Substitutions in a minibinder against a Stahlbacteria protein

The target was the bacterial transcriptional activator domain-containing protein from unclassified Candidatus Stahlbacteria.

Target sequence: MRLQALNLYREDLFPEDIYEDYTTVERERLRENYLETLLKVSEFFLEKGEYDIAIRYANRVLAKDRLCEDGYRLLILLEYKKGNRTEAIRIYKKYRDYLKDELGVGPDEEITGIYERITHR

Starting minibinder: MIENMLIALMAYKQFGDADKAKEYVKNNPDISDEDKEVVYEFIDLIKGLGSAQVSDLLNEVYRDYLASQ

The predicted pose of the binder on its target:
Amino acid sequence: MRLQALNLYREDLFPEDIYEDYTTVERERLRENYLETLLKVSEFFLEKGEYDIAIRYANRVLAKDRLCEDGYRLLILLEYKKGNRTEAIRIYKKYRDYLKDELGVGPDEEITGIYERITHR
Amino acid sequence: MIENMLIALMAYKQFGDADKAKEYVKNNPDISDEDKEVVYEFIDLIKGLGSAQVSDLLNEVYRDYLASQ
């Protein structure tokens, strides 16, 4: 079964669609759509308890957008669920410091609430 | 689980339509009923992507699959 499904893929090793000429606006829309999809994939694996795979996709988001709050939120929660409480705290503080340095603001209530749960309970 | 995501991406790329991709998966006797449900969920996750985005994600997921073998 799985070998036959993989045989359907052979032509995508030369992805000519990547070379399409896009305007700046279209390119930014496609980038945002792709990041949203990576976030959804990470959330799906989190829901299924596949934390290492979910972290890989959350990190792919952050590699493309270093200030993506949803990416940090997922990464903090994922590390906590793996039992890496210290790493989850470090990631929150890194994000908090980035926001202060770049925008002069603090984190949103949602991500702060996750941090408070991790540190208090 | 990564294999089910590959199946979803390959079927969606083949047919360009979420309903047609799901029909292919539904009618495939080599996919267990449990795996079919997971594949449907992945199709719904990716169905808003453009063709180039599907190809990019497929290449990334395929490389992850190879690394996991």
């Amino acid at each position: 079964m799985r070998l036959q499904a993989l045989n359907l893929y052979r032509e995508d090793l030369f992805p000519e669609d990547i070379y399409e000429d896009y305007t700046t606006v279209e390119r930014e829309r496609l980038r945002e759509n792709y990041l949203e999809t990576l976030l959804k994939v990470s959330e799906f694996f989190l829901e299924k308890g596949e934390y290492d795979i979910a972290i890989r996709y959350a990190n792919r988001v952050l590699a493309k957008d270093r200030l993506c709050e949803d990416g940090y939120r997922l990464l903090i929660l994922l590390e906590y669920k793996k039992g890496n409480r210290t790493e989850a705290i470090r990631i929150y503080k890194k994000y908090r410091d980035y926001l202060k340095d770049e925008l002069g603001v603090g984190p949103d209530e949602e991500i702060t609430g996750i941090y408070e749960r991790i540190t208090h309970r | 689980m990564i294999e089910n995501m590959l199946i979803a991406l390959m079927a969606y790329k083949q047919f360009g339509d979420a309903d047609k991709a799901k029909e292919y998966v539904k009618n495939n006797p080599d996919i267990s009923d449990e795996d079919k449900e997971v594949v449907y969920e992945f199709i719904d996750l990716i169905k808003g992507l453009g063709s180039a985005q599907v190809s990019d994600l497929l290449n990334e997921v395929y490389r992850d699959y190879l690394a996991s073998q």

All structures and changes in binding described here were predicted by a computational model, not observed in an experiment.

Round 1. The M5R variant was predicted to bind the target far worse than the starting design, which remained the reference. M5, in the binder's first helix, had rested against target V41 and F45, and with arginine there the binder could not be placed reliably. The likely cause was a charge forced into a hydrophobic patch, where it would give up water without gaining a partner.

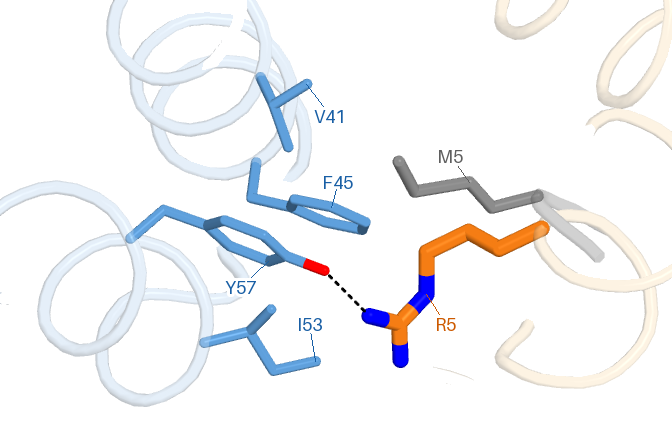
M5R beside target V41, F45, I53 and Y57, with the old side chain in gray, the new one in orange and the target's residues in blue. Dashes in these pictures mark polar contacts in a single prediction; the text follows the consensus of the predictions, so the two can differ.

Round 2. According to the structural model, S51T left binding essentially unaffected, and it was not kept. Neither serine nor threonine at this helix 4 position made a lasting contact with the target, so the added methyl group probably had nothing to act on. Elsewhere, binder E3 stopped packing against target R2.

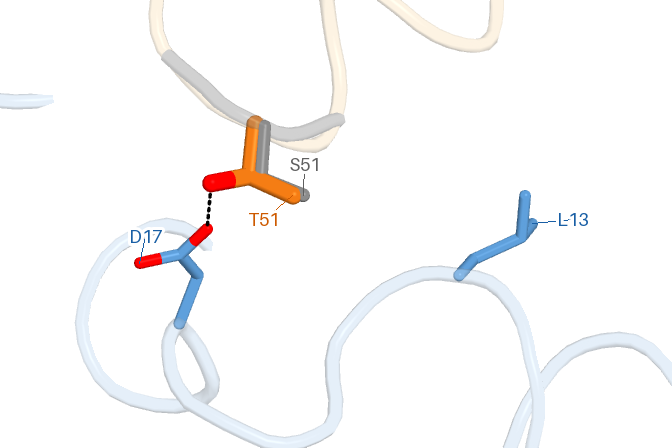
S51T with target L13 and D17.

Round 3. In this model, M1L, Q53D and E60R together appeared to leave the binder far worse at binding, and the reference stood. Binder M1 had lain against target F45 and K48. In helix 4, Q53 had hydrogen-bonded to the backbone of target L30, while E60 had a hydrogen bond to target Y34 and a salt bridge to target R60. The variant had no dependable bound structure. Repulsion between the new arginine and target R60 was a plausible cause, but the three effects could not be separated.

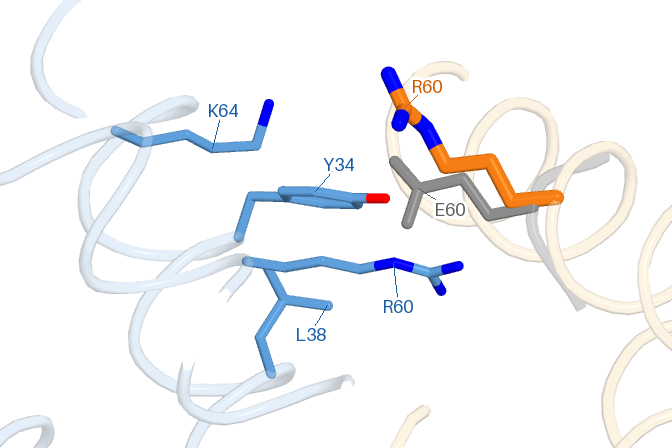
E60R with target Y34, L38, R60 and K64.

Round 4. M10F, D30I and L49T against the reference gave a tie in predicted binding, and none was carried forward. In helix 1, M10 had touched target A5, L6, L8 and Y9, whereas phenylalanine reached only Y9. In the binder's loops, position 30 lost target M1, and T49 only grazed target T37, where leucine had packed. Binder F42 moved from target F45 to V41, and the salt bridges from binder E3 to target R2 and binder K13 to target D12 disappeared. The contacts did not explain why these losses cost so little.

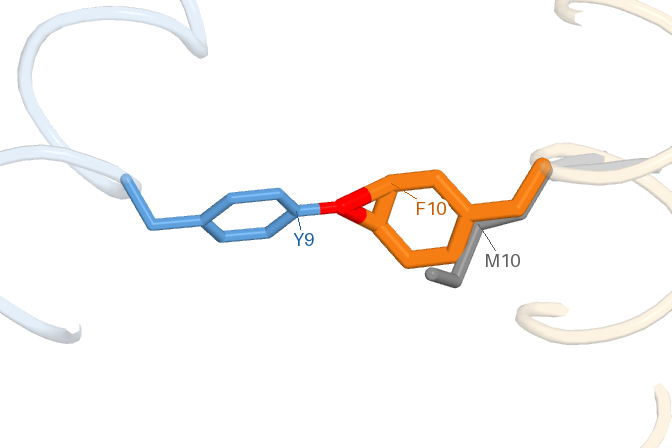
M10F with target Y9.

Round 5. The I31Y variant was predicted to bind about as well as the reference and was set aside. Isoleucine in this loop had leaned on target M1, while tyrosine found no consistent partner. Binder E3 lost its packing against target R2, and binder K13 its salt bridge to target D12, suggesting that these contacts contributed little.

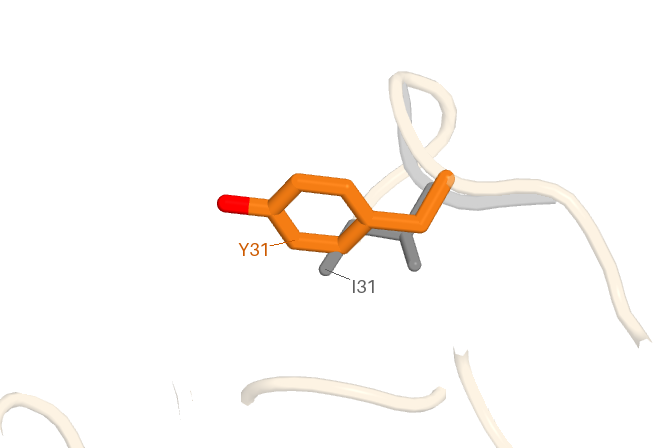
I31Y, with no target residue near enough to be drawn.

Round 6. According to the structural model, I31V, Q53Y and Y62F together left binding about the same, so the reference was unchanged. In the loop, V31 touched target L6 instead of M1. In helix 4, Y53 lay against target Y19, L30, R31 and Y34, and a backbone hydrogen bond with target Y19 replaced the bond to L30. F62 traded target L6 and L13 for Y9. Binder A52 also reached target Y19, while binder E60 lost its hydrogen bond to target Y34. Gains and losses may have cancelled.

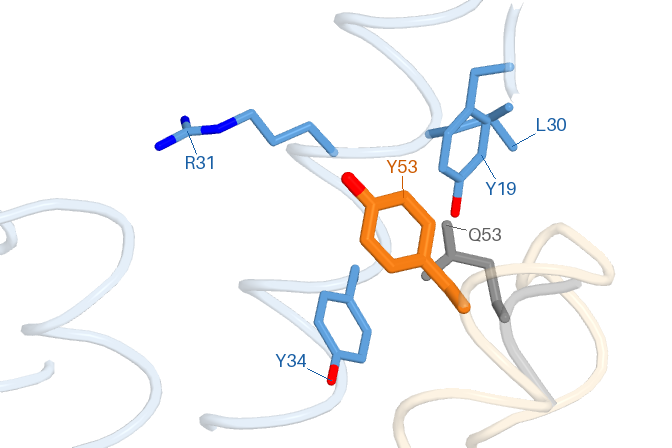
Q53Y with target Y19, L30, R31 and Y34.

Round 7. In this model, I7T, Q14N and G48L appeared to leave the binder worse at binding, and they were dropped. In helix 1, I7 had touched target A5 and Q14 had brushed target L8, but neither replacement held a contact. The loop residue G48 had made a backbone hydrogen bond to target N33. Leucine instead met target L30, and the binder sat differently on the target. Glycine allows backbone shapes that other residues resist, so its loss may have mattered, though this round did not isolate it.

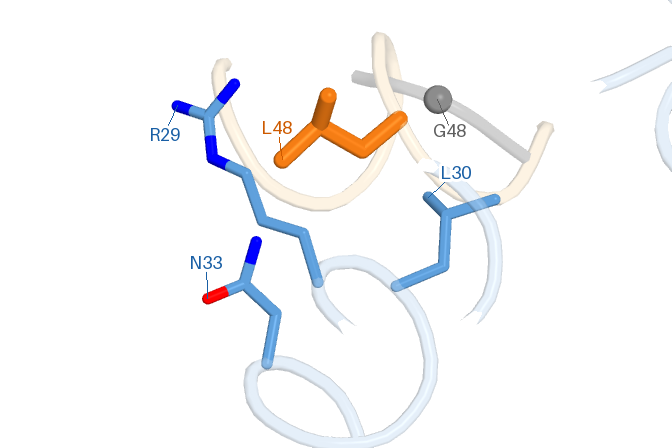
G48L with target R29, L30 and N33.

Round 8. Comparing L49K with the reference gave the reference a large advantage in predicted binding, and leucine stayed. This loop residue had packed against target T37, and with lysine the model found no convincing placement for the binder. The site probably shielded the side chain from water, which would suit leucine and penalize a charged amine.

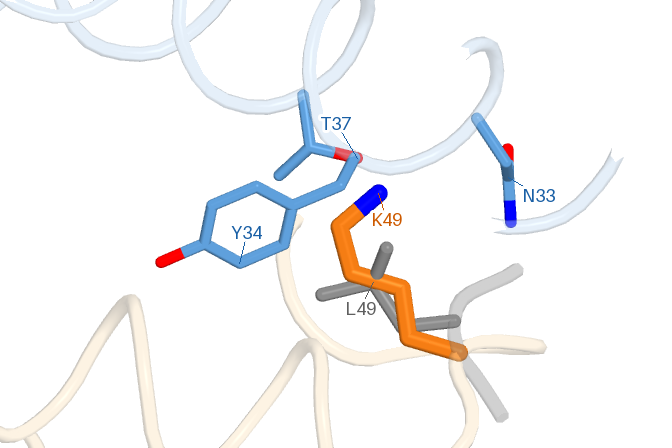
L49K with target N33, Y34 and T37.

Round 9. The L58K variant was computed to bind about as well as the reference and was not adopted. In helix 4, leucine had only skimmed target D12, and lysine did the same with target E11. Binder I7 gained target L3, while binder K13 lost its salt bridge to target D12. The same exchange had been costly at position 49, but here the charge could presumably stay in water.

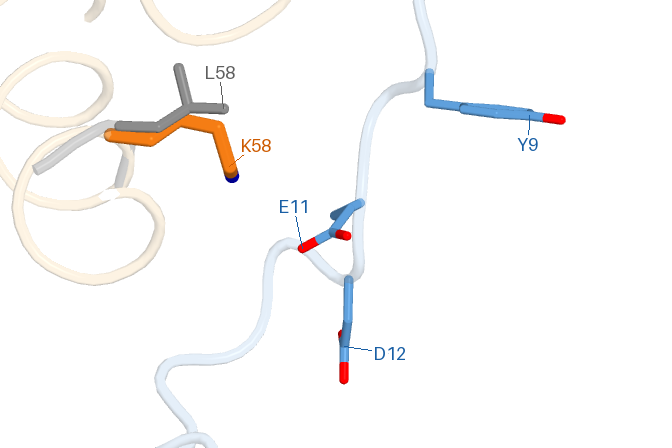
L58K with target Y9, E11 and D12.

Round 10. According to the structural model, E60D made little difference to binding, and glutamate was retained. Aspartate, one carbon shorter, still touched target R60 from helix 4 but made neither the salt bridge to it nor the hydrogen bond to target Y34. The bridge from binder K13 to target D12 also went. These polar bonds therefore seemed dispensable, perhaps because water competes well for exposed charged groups.

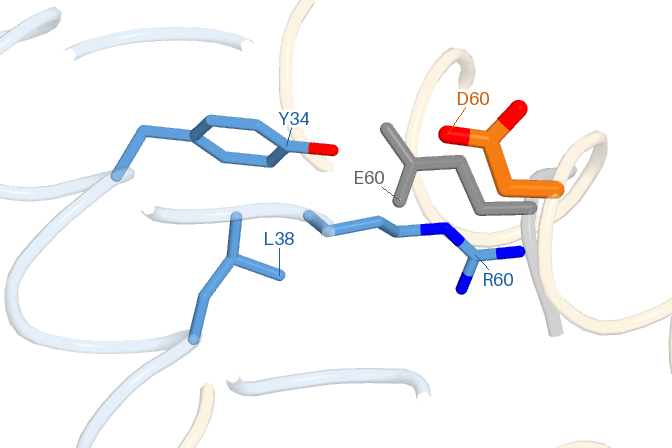
E60D with target Y34, L38 and R60.

Round 11. In this model, Q53I, V61F and D64V, all in helix 4, appeared to weaken binding, and the reference stood. I53 kept target Y34 but could not supply glutamine's hydrogen bond to the target L30 backbone. F61 packed against target F45 and Y57, where valine had scarcely reached Y57. V64 gave up salt bridges to target R56 and R60 and a hydrogen bond to target Y57. Binder M1 and M5 also lost target F45 and V41, respectively. Either the missing polar bonds or crowding by the new ring could have been responsible.

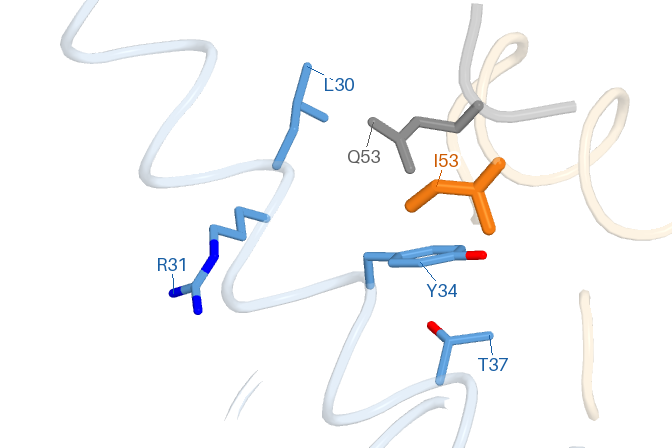
Q53I with target L30, R31, Y34 and T37.

Round 12. Between G48A and the reference, predicted binding favored the reference, so glycine stayed. As with leucine in round 7, the backbone hydrogen bond to target N33 gave way to contact with target L30, and the binder docked differently. That one methyl group sufficed suggested that this loop needed glycine's flexibility or its lack of a side chain.

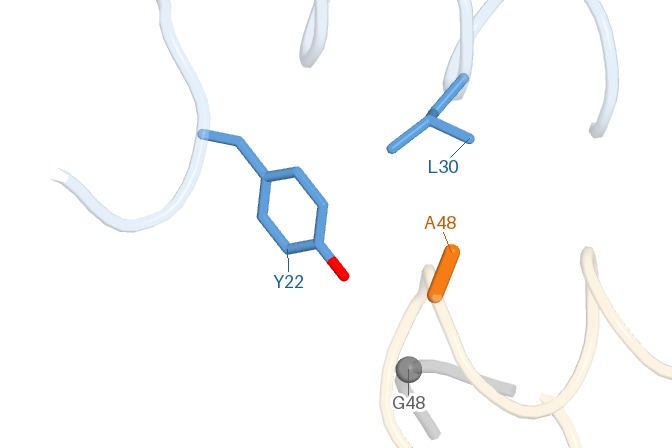
G48A with target Y22 and L30.

Round 13. The L45I variant was predicted to bind the target better and became the reference. In helix 3, leucine had touched target K40 and F44, while isoleucine in this variant touched only F44. Binder E3 also lost its packing and salt bridge with target R2. The branched isoleucine may have fitted the aromatic ring more snugly, but the contacts alone did not explain the gain.

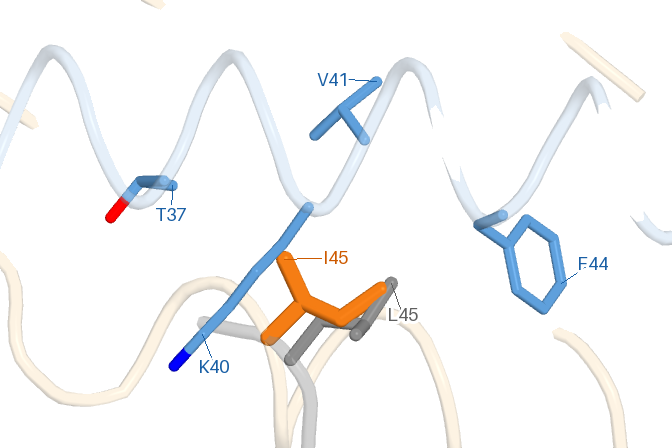
L45I with target T37, K40, V41 and F44.

Round 14. According to the structural model, D56E left binding much as it was, and it was not kept. Aspartate in helix 4 had made only marginal contact with target Y34. The longer glutamate packed against that ring and formed a salt bridge with target K64. The cost of ordering and partly dehydrating two flexible side chains may have offset their attraction.

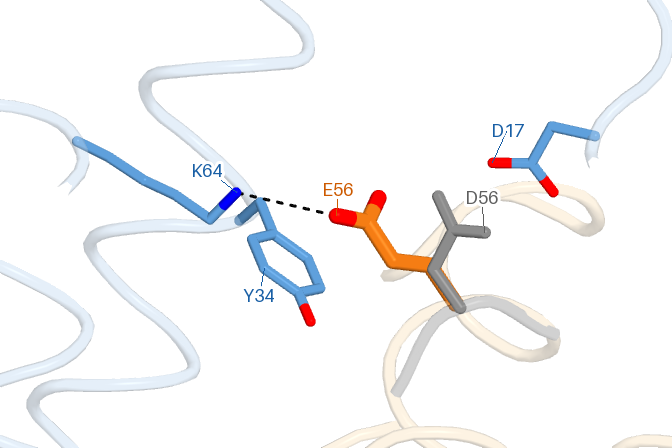
D56E with target D17, Y34 and K64.

Round 15. In this model, M5L appeared to leave the binder better at binding, and it joined L45I in the reference. Methionine had by now been contacting target V41, F45 and Y57. Leucine kept only F45, and binder I2 lost target I53, so the gain did not come from added contacts. Leucine is hydrophobic like methionine but has fewer rotatable bonds, and may have sacrificed less freedom on entering the patch.

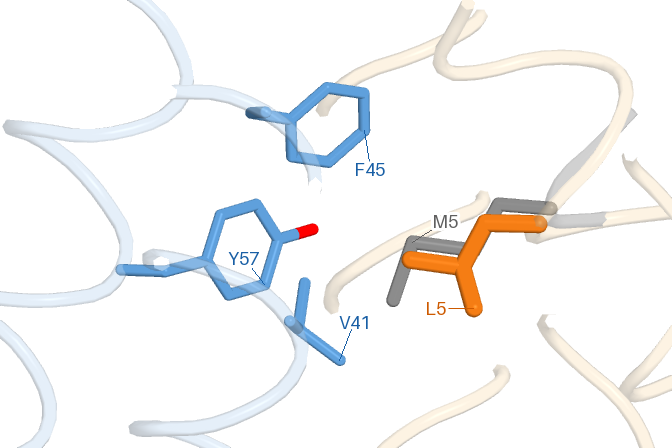
M5L with target V41, F45 and Y57.

Round 16. Setting V38S, F42L and G50S against the reference gave the variant the advantage in predicted binding, and all three were carried forward. In helix 3, S38 and L42 both stayed against target F44, although position 42 let go of target F45. In the loop, S50 lightly touched target L30, where glycine had had no stable partner. Binder I2 regained target I53, binder N59 met target L13, and binder E60 stopped packing against target R60. Smaller side chains may have let the helices settle differently, but no single substitution could be credited.

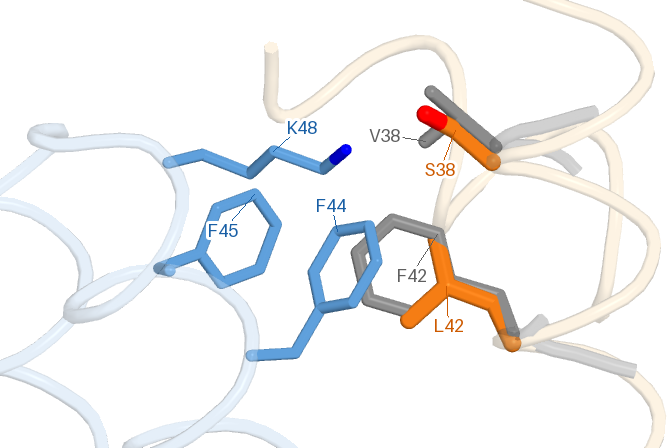
F42L and V38S with target F44, F45 and K48.

Round 17. The L5Y variant was predicted to bind far worse than the new reference and was discarded. Leucine had sat against target V41 and F45, whereas tyrosine lay against target K40 and the binder shifted. Binder I2 left target I53 and Y57 for F44, binder M10 lost target R10, and binder I45 and L49 picked up target E36 and N33, respectively. The patch that accepted methionine and leucine apparently could not house a bulky ring with a polar hydroxyl.

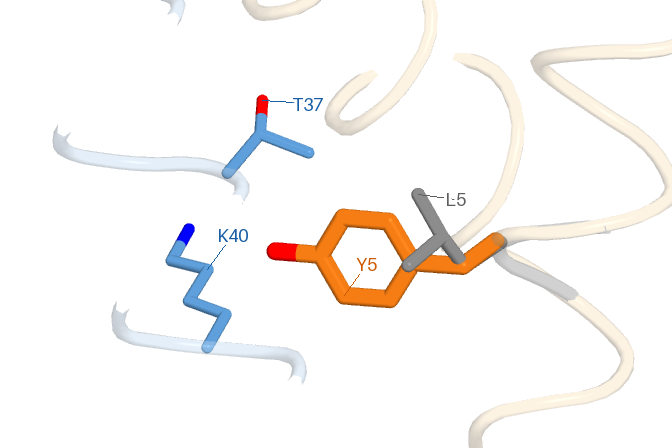
L5Y with target T37 and K40.

Round 18. According to the structural model, I31F had no clear effect on binding, and isoleucine stayed. Phenylalanine kept target M1 but lost target L6. Binder E3 recovered its salt bridge to target R2, while binder N59 lost target L13. Taken with the tyrosine and valine variants, this suggested a permissive loop position.

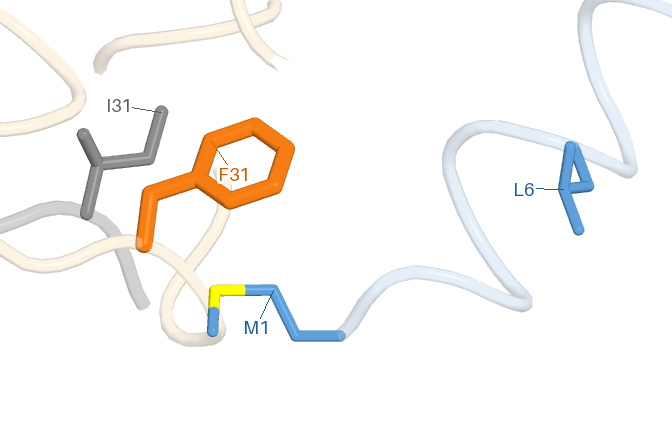
I31F with target M1 and L6.

Round 19. In this model, L49F appeared to leave the binder far worse at binding, and the reference stood. Phenylalanine touched target Y34 and T37 just as leucine had, and only the contact between binder N59 and target L13 was lost, which hardly accounted for so large a drop. Since threonine had been tolerated in combination and lysine had not been tolerated alone, the site probably required an uncharged side chain of modest size.

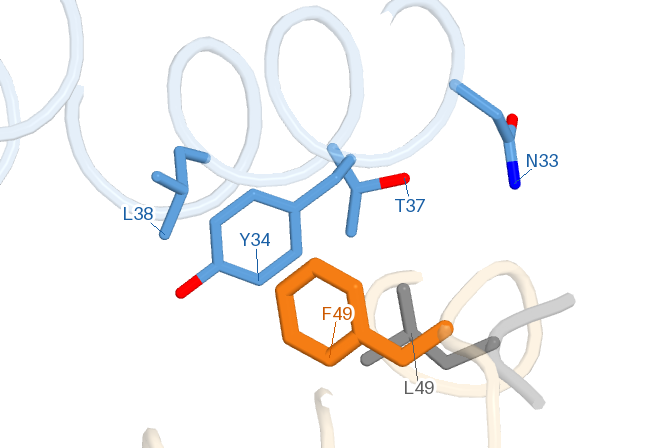
L49F with target N33, Y34, T37 and L38.

The best design overall came from round 16. It carried M5L, V38S, F42L, L45I and G50S, had a confidently modelled interface, and was predicted to bind far better than the starting design.

Final minibinder: MIENLLIALMAYKQFGDADKAKEYVKNNPDISDEDKESVYELIDIIKGLSSAQVSDLLNEVYRDYLASQ

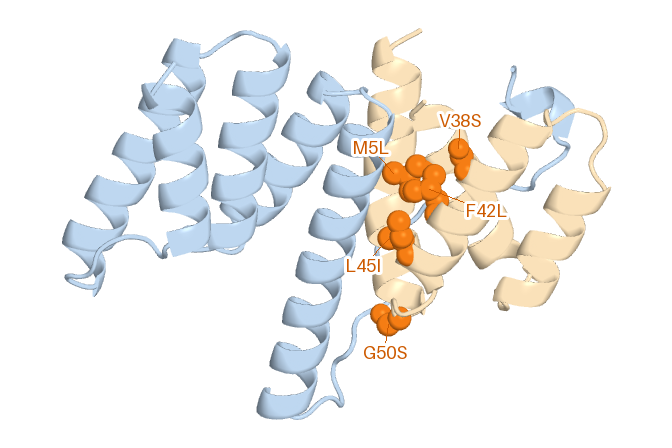
The final complex, with the target in pale blue, the binder in pale orange and the side chains that differ from the start as orange spheres.

The predictions favored medium-sized aliphatic side chains on the target's hydrophobic surface: binder L5 against target V41 and F45, I45 against target K40 and F44, and L49 against target Y34 and T37. They also favored glycine at binder position 48, with its backbone bonded to target N33. Binder S38 and L42, beside target F44, were favored as a set with S50.

Polar contacts surrounded this core in the final model. Binder Q53 bonded to the target L30 backbone, E60 paired with target R60, and D64 engaged target R56, R60 and Y57. The predictions were consistent with keeping acidic residues opposite those arginines, with either glutamate or aspartate at position 60, although the acids were only ever removed alongside other substitutions. Binder positions 31, 51, 56 and 58 tolerated what was tried, and making or breaking a salt bridge often changed predicted binding little.

Above all, the predictions argued against a positive charge or an aromatic ring at binder positions 5 and 49, and against adding even a small side chain at position 48.